Substitutions in a minibinder against a Kouleothrix Roadblock/LAMTOR2 protein

The target was a Roadblock/LAMTOR2 domain-containing protein from Kouleothrix.

Target sequence: MKADVDPTLARQLDAARATEPVEAVLMLRDGAPQGDSAAALMQQASDEDADAEMNYMPRIGALVVRAQSHVIRLLISQPTVEVASANQRAEGYYL

Starting binder sequence: MYTLKIEYYDEDEEEIEEEEIEIEEEELSDAAEESVLEMKAFLKENPNAIIKKISLFDKNGNLLKEMRPDAGKSKKINPGEFVFFFIKLMQQ

Computed backbone of the complex, before any changes:
């Protein structure tokens, strides 16, 4: 199964150099997204990018990652990722 | 108690509609998380809805945060976009 990748994120990845950091929100597939799935993704990211920043939110099944663009591409390719979205600034962010 | 408002376009009716959901949480961070869960449920129940605006209000009716997804395009918002929007509230 392939993740549904936000066009904005795809454009950011296309434009970024492989080592340029990109921030993405990864929505994990339903079932048991806690534990093994999130842990595996975080381990993969850390193995590839020692400076990767990650925040897992288990109740909503989301993993926020800031890592080198080649790492983001690797994570998106994993079967446990359902949706990948760019860090988009919403209108009214500072309300 | 917080209020989550979802303004959306229903392609079949060609009209803007509004859904209002009460969030029964006391802490803002919990309300933000619950708002994400409600948005996920809303999108699952309304797969053809085009979200135009998402607003979160406190118990006094003050607007805390408002999101306008990719304006000017008829596209479905994906869950990641509103998760990021609410993450800032959950971390306050």
């Amino acid at each position: 199964m392939k993740a549904d990748v936000d066009p904005t994120l795809a454009r950011q990845l296309d434009a970024a150099r492989a080592t340029e950091p990109v921030e993405a929100v990864l929505m994990l597939r339903d079932g048991a997204p806690q534990g093994d799935s999130a842990a595996a993704l975080m381990q993969q990211a850390s193995d590839e990018d020692a400076d990767a920043e990650m925040n897992y939110m288990p109740r909503i099944g989301a993993l926020v990652v800031r890592a080198q663009s080649h790492v983001i591409r690797l994570l998106i390719s994993q079967p446990t990722v359902e949706v990948a979205s760019a860090n988009q600034r919403a209108e009214g962010y500072y309300l | 108690m917080y209020t989550l408002k979802i303004e959306y376009y229903d392609e079949d009716e060609e009209e803007i509609e509004e859904e209002e959901i009460e969030i029964e949480e006391e802490e803002l961070s919990d309300a933000a998380e619950e708002s994400v869960l409600e948005m996920k449920a809303f999108l699952k129940e309304n797969p053809n809805a085009i979200i135009k605006k998402i607003s979160l209000f406190d118990k006094n009716g003050n607007l805390l945060k408002e999101m306008r997804p990719d304006a000017g395009k008829s596209k479905k918002i994906n869950p990641g976009e509103f998760v990021f929007f609410f993450i800032k509230l959950m971390q306050q």

Every structure and effect on binding described here came from computation rather than experiment.

Mutant 1. With K65→R and V83→I, predicted affinity stayed in about the same class. Binder position 83, on helix 2, lay against the target's hydrophobic V25, M27 and I60, and isoleucine added a methyl group without finding new partners. Position 65, on strand 4, only traded a glancing contact with target L95 for one with G92. The starting design remained the parent sequence.

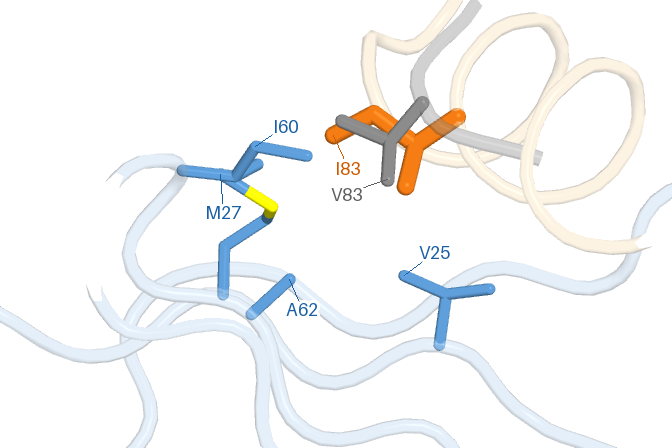
Binder V83→I beside target V25, M27, I60 and A62, with the old side chain gray, the new one orange and target residues blue. Here and below, any dashes link polar atoms that lie close in one sampled model; some don't hold up in repeat predictions, and the text doesn't count them.

Mutant 2. The pair L37→Q and V83→F was classified as reducing predicted affinity. In the parent sequence, L37 on helix 1 rested on target R59 and I60, and V83 on the hydrophobic patch; the mutant could not be placed reliably. A polar amide at 37 or a bulky ring at 83 could have spoiled that packing, but their effects were not separable. Neither was kept.

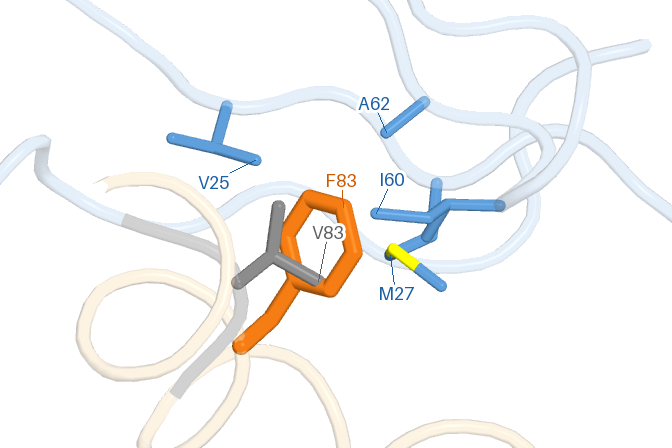
Binder V83→F with target V25, M27, I60 and A62.

Mutant 3. When the binder underwent V83→E alone, its complex was predicted to form less readily. No dependable binding geometry emerged. The likely difficulty was putting a carboxylate among target V25, M27 and I60, where it would shed water without meeting a compensating charge. Valine stayed.

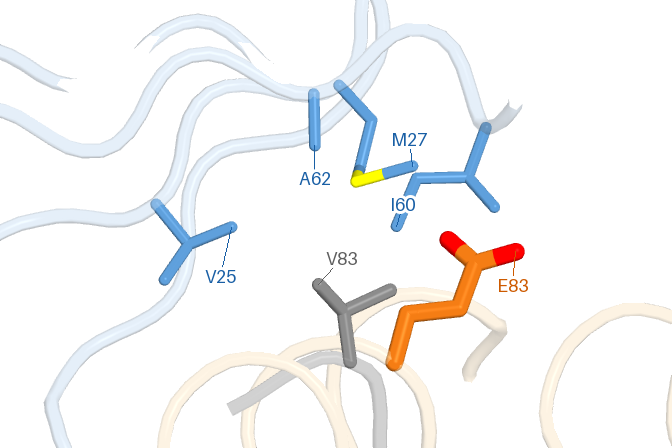
Binder V83→E among target V25, M27, I60 and A62.

Mutant 4. Computed affinity after E34→R and E66→L was essentially unchanged. Arginine at 34, on helix 1, gave up the salt bridge to target R59 and found no steady replacement. Position 66, on strand 4, went from grazing target L95 to grazing Y93 and Y94, while binder V83 picked up target M57. The salt bridge seemed dispensable in this setting, and neither substitution was carried forward.

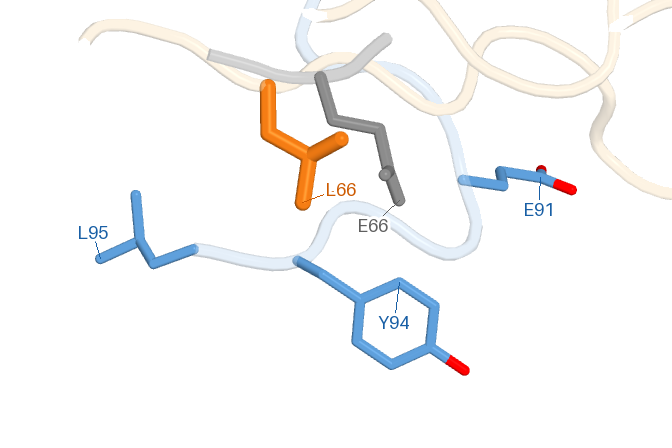
Binder E66→L near target E91, Y94 and L95.

Mutant 5. Incorporating E66→Q and P79→I was not predicted to alter affinity appreciably. Isoleucine at 79, on helix 2, settled against target M27, which proline had only brushed, and binder K40 gained a salt bridge to target D30. Position 66 stayed marginal, skimming target G92 and Y93 instead of L95. The added contacts brought no evident net benefit, so the parent sequence stood.

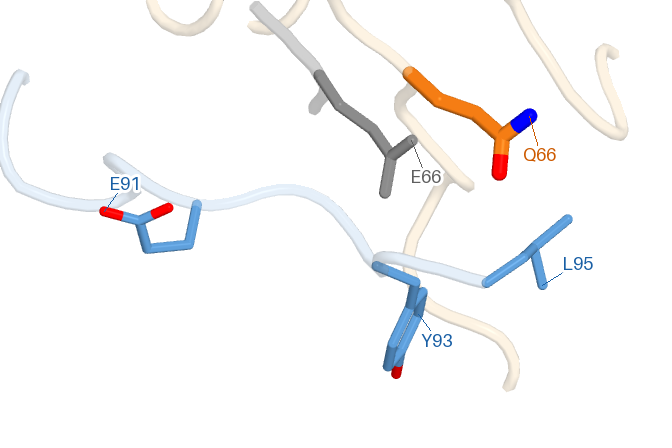
Binder E66→Q near target E91, Y93 and L95.

Mutant 6. Together, E33→W, V36→Q and E81→K appeared to impair modelled binding. On the parent's helix 1, E33 had paired with target R59 and leaned on I60, which V36 also covered. E81, on helix 2, had lain against target Q88, near the like-charged D6. The mutant had no trustworthy placement, so I could only infer that disturbing helix 1 outweighed any relief of charge repulsion. All three were dropped.

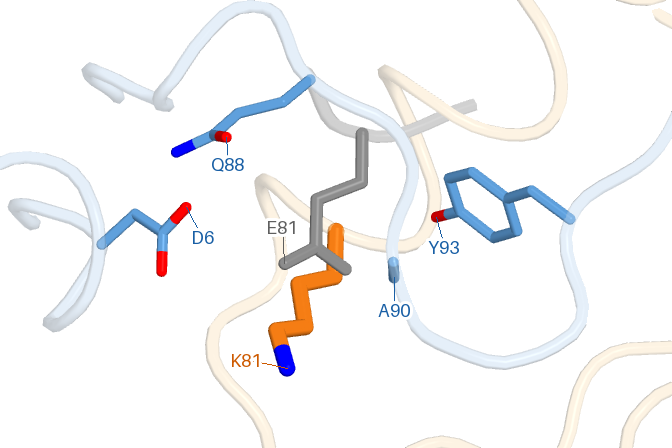
Binder E81→K with target D6, Q88, A90 and Y93.

Mutant 7. For E66→L alone, the predicted affinity class was unaltered. The original glutamate had scarcely reached target L95, so there was probably little to lose, in line with mutant 4. This time the binding geometry was uncertain, and the leucine's contacts could not be read. It was not retained.

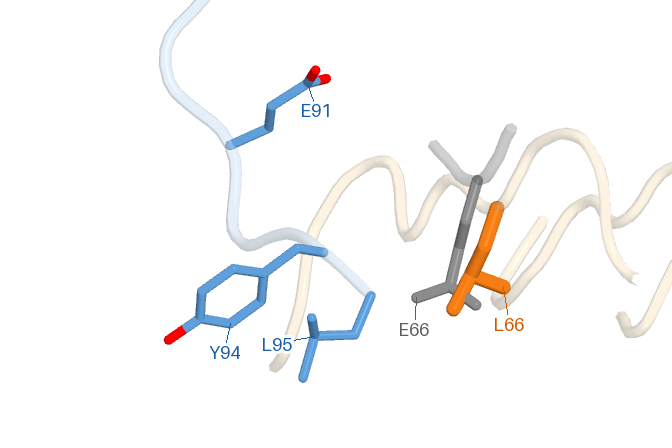
Binder E66→L alongside target E91, Y94 and L95.

Mutant 8. The single substitution F84→V was classified as affinity-enhancing in the prediction. Phenylalanine, on helix 2, had contacted target V25, N87 and Q88, and valine held the first two. Target V25 also exchanged neighbours, losing binder V83 and gaining binder I87. Perhaps the smaller hydrophobic side chain let the helix seat more comfortably on the target's strands. V84 entered the parent sequence.

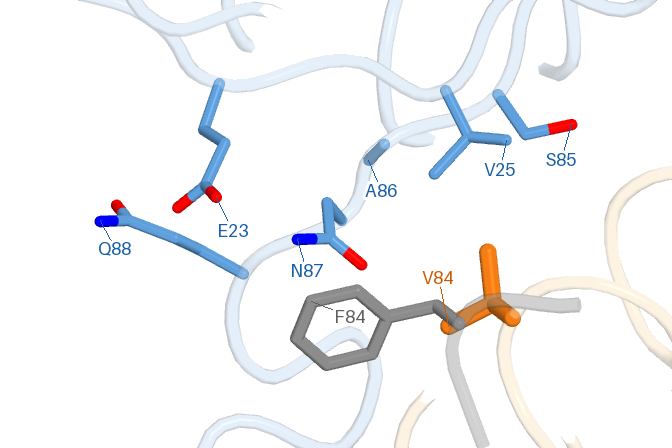
Binder F84→V with target E23, V25, S85, A86, N87 and Q88.

Mutant 9. With E34→R and V83→A in the binder, the complex was expected to form less readily. Alanine still reached target M27, but the binder shifted, and target R59 lost both its salt bridge from position 34 and its packing with binder L37. Binder K40 moved onto target M27, and binder E81 approached the like-charged target D6. E34→R had been tolerated in mutant 4, which cast suspicion on the small alanine, though the backgrounds differed. Both were discarded.

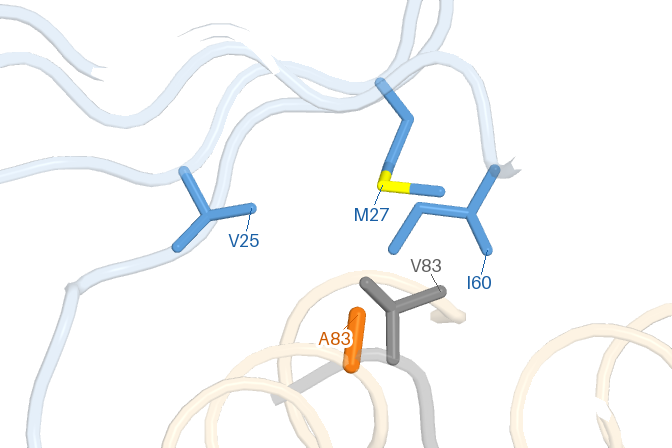
Binder V83→A facing target V25, M27 and I60.

Mutant 10. Predicted affinity after K65→E and N78→R was improved. In the loop before helix 2, N78 had made only faint contacts. Arginine formed a salt bridge with target D4, hydrogen-bonded to the V5 backbone and lay along D6, a natural fit for a long cation beside an acidic loop. Binder K40 also gained a hydrogen bond to the target's I60 backbone, and binder P79 met target M27. Position 65 had no steady contact either way, making arginine the likelier cause. Both were carried forward.

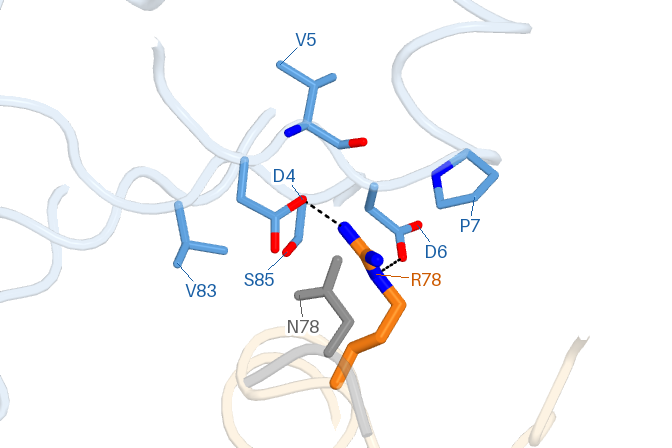
Binder N78→R with target D4, V5, D6, P7, V83 and S85.

Mutant 11. Incorporating R78→E, I87→T and Q91→R was predicted to reduce affinity sharply. No reliable complex was obtained, but the parent's contacts suggested two liabilities. Glutamate at 78 would face the acidic target D4 and D6, and threonine at 87 would put a smaller, polar group where isoleucine had covered target V25, M57, I60 and V64. Binder Q91, late in helix 2, had been peripheral. None was kept.

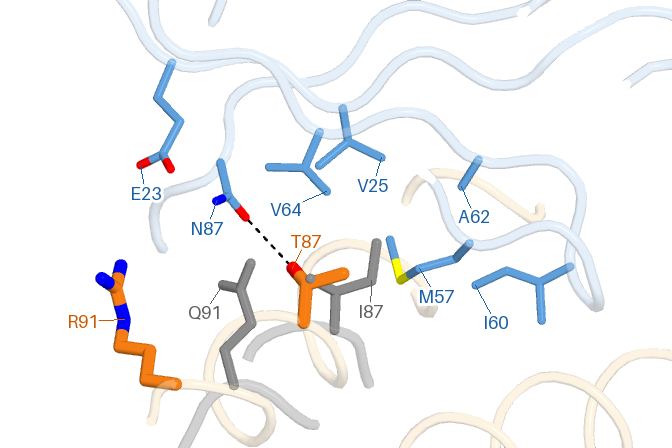
Binder I87→T and Q91→R with target E23, V25, M57, I60, A62, V64 and N87.

Mutant 12. The combination R78→N, V84→F and I87→L fell among the predicted affinity-reducing mutants. Asparagine exchanged the grip on the target's acidic loop for a hydrogen bond to S85, and leucine kept only target M57. The binder shifted, and its L37 left target I60. Phenylalanine spread over more of the target than valine had, including E23, A24 and V64, without rescuing the mutant. Because two earlier substitutions were reversed at once, leucine's share was unclear. The parent sequence was retained.

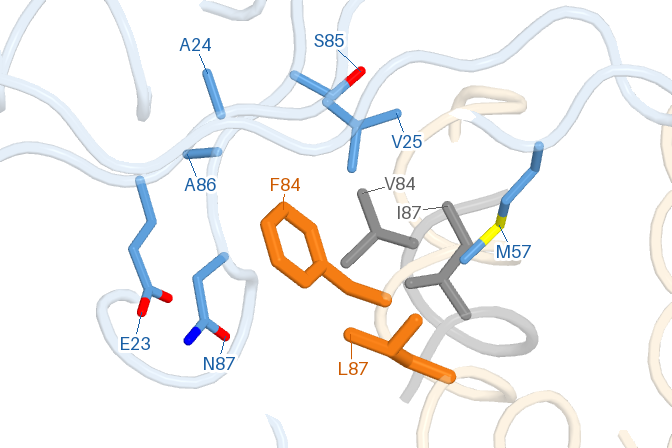
Binder V84→F and I87→L with target E23, A24, V25, M57, S85, A86 and N87.

Mutant 13. The set T3→I, P69→R and K88→H appeared to improve computed binding. K88, on helix 2, had just reached target Q88, whereas histidine hydrogen-bonded to target N87 and R89 and rested against Q88 and R89. A compact, largely neutral ring plausibly suited this polar, arginine-bearing loop better than a flexible cation. Binder strand positions 3 and 69 made no steady target contact, although indirect effects remained possible. All three joined the parent sequence.

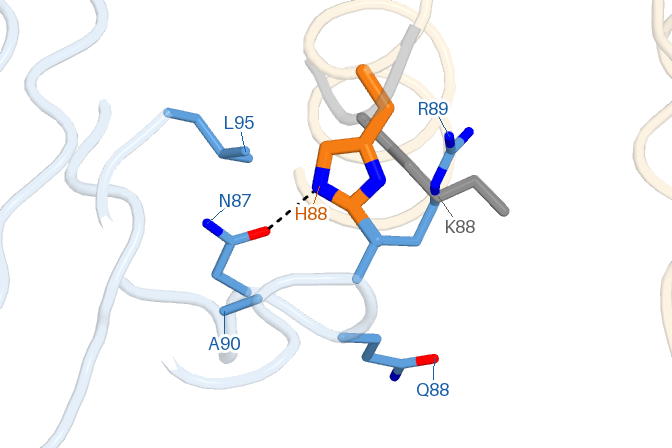
Binder K88→H beside target N87, Q88, R89, A90 and L95.

Mutant 14. For L43→F, R78→K and I87→L, predicted affinity was severely compromised. Lysine preserved the salt bridge to target D4 but lost arginine's packing on D6 and P7, suggesting that charge was only part of arginine's contribution. Leucine held target M57 while losing V25 and I60. Position 43, on helix 1, had no steady target contact, though a larger ring might have disturbed the binder's own fold. The loss could not be apportioned, and all three were dropped.

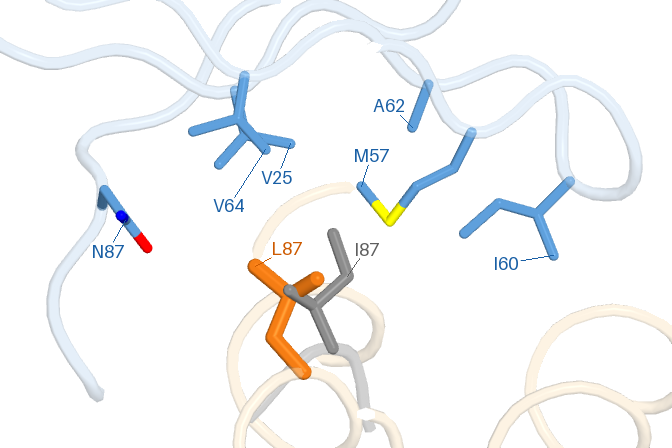
Binder I87→L with target V25, M57, I60, A62, V64 and N87.

Mutant 15. The pair E66→Q and V83→L was classified as enhancing predicted affinity. Valine at 83 had been resting on target M27 alone, and leucine extended to V25 and A62 as well. Binder R69 gained a hydrogen bond to the target's E91 backbone, and binder R78 a salt bridge to target D6. Against that, binder E81 neared the same aspartate, and binder I87 and H88 lost packing on target V25 and R89, respectively. Q66 only skimmed the target's last residues and had shown no benefit in mutant 5, so leucine's reach was the likelier explanation. Both were adopted.

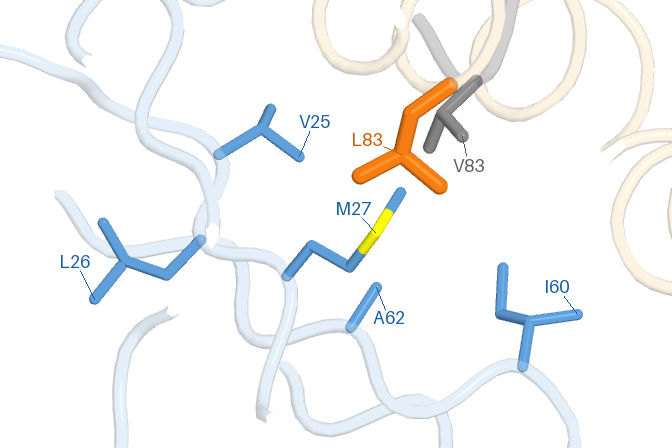
Binder V83→L with target V25, L26, M27, I60 and A62.

Mutant 16. When the binder underwent F85→L, its complex was predicted to form less readily. Phenylalanine, on helix 2, had lain against target Y94, and leucine made no lasting target contact. As this was the only substitution, the ring's reach or its aromatic pairing with the tyrosine probably mattered. F85 stayed.

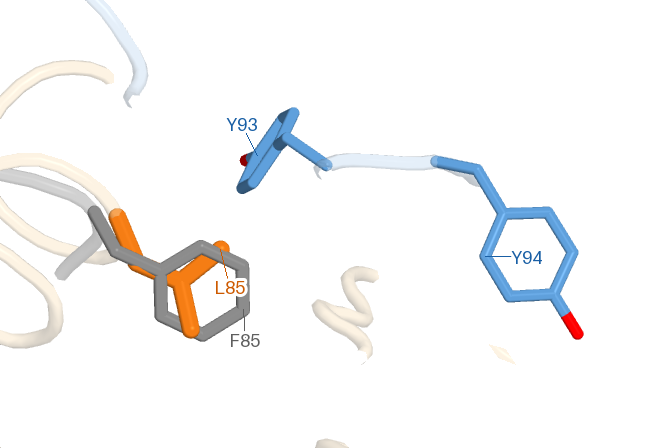
Binder F85→L near target Y93 and Y94.

Mutant 17. Modelled affinity after K52→R and I87→L was reduced. Position 52, on strand 3, had no steady target contact before or after. Leucine at 87 kept target M57 but exchanged I60 for V25, and binder R78 lost its salt bridge to target D6. Every mutant carrying L87 had lost that position's contact with target I60 and fared worse, which suggested a preference for isoleucine's shape, although the substitution was never tested alone. Neither was kept.

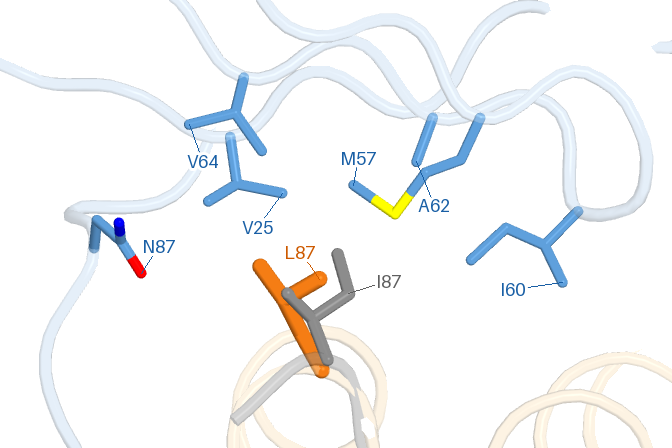
Binder I87→L amid target V25, M57, I60, A62, V64 and N87.

The best design was mutant 15, which had a confidently modelled interface and was predicted to bind far better than the start. It carried T3→I, K65→E, E66→Q, P69→R, N78→R, V83→L, F84→V and K88→H.

Final binder sequence: MYILKIEYYDEDEEEIEEEEIEIEEEELSDAAEESVLEMKAFLKENPNAIIKKISLFDKNGNLLEQMRRDAGKSKKIRPGEFLVFFIHLMQQ

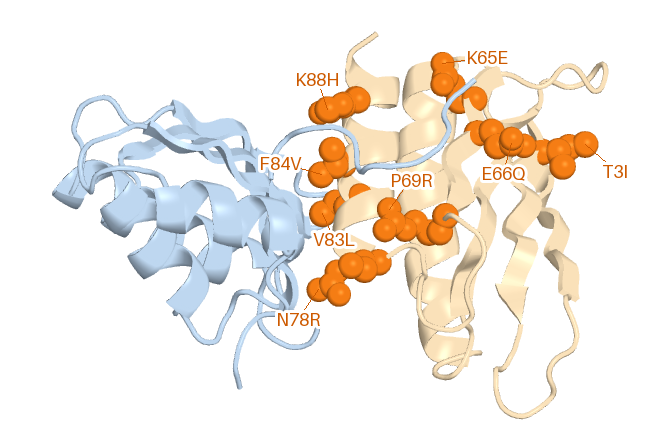
The whole final complex, with the target pale blue, the binder pale orange and side chains that differ from the start as orange spheres.

For this target, the predictions favored carefully sized aliphatic side chains on binder helix 2, facing the hydrophobic surface of target V25, M27, M57, I60 and A62: leucine at 83, valine rather than phenylalanine at 84, and isoleucine at 87. Around that core they favored arginine at 78 for target D4 and D6, phenylalanine at 85 for target Y94, and histidine at 88 for target N87 and Q88. Helix 1 covered target R59 and I60 with the acidic E33 and E34 and the nonpolar V36 and L37, while its K40 hydrogen-bonded to the target backbone.

The predictions argued most directly against glutamate at binder position 83 and leucine at 85, each tested alone. With less certainty, because the substitutions came in groups, they disfavored alanine or phenylalanine at 83, leucine or threonine at 87, glutamate or lysine at 78, tryptophan at 33, and glutamine at 36 or 37.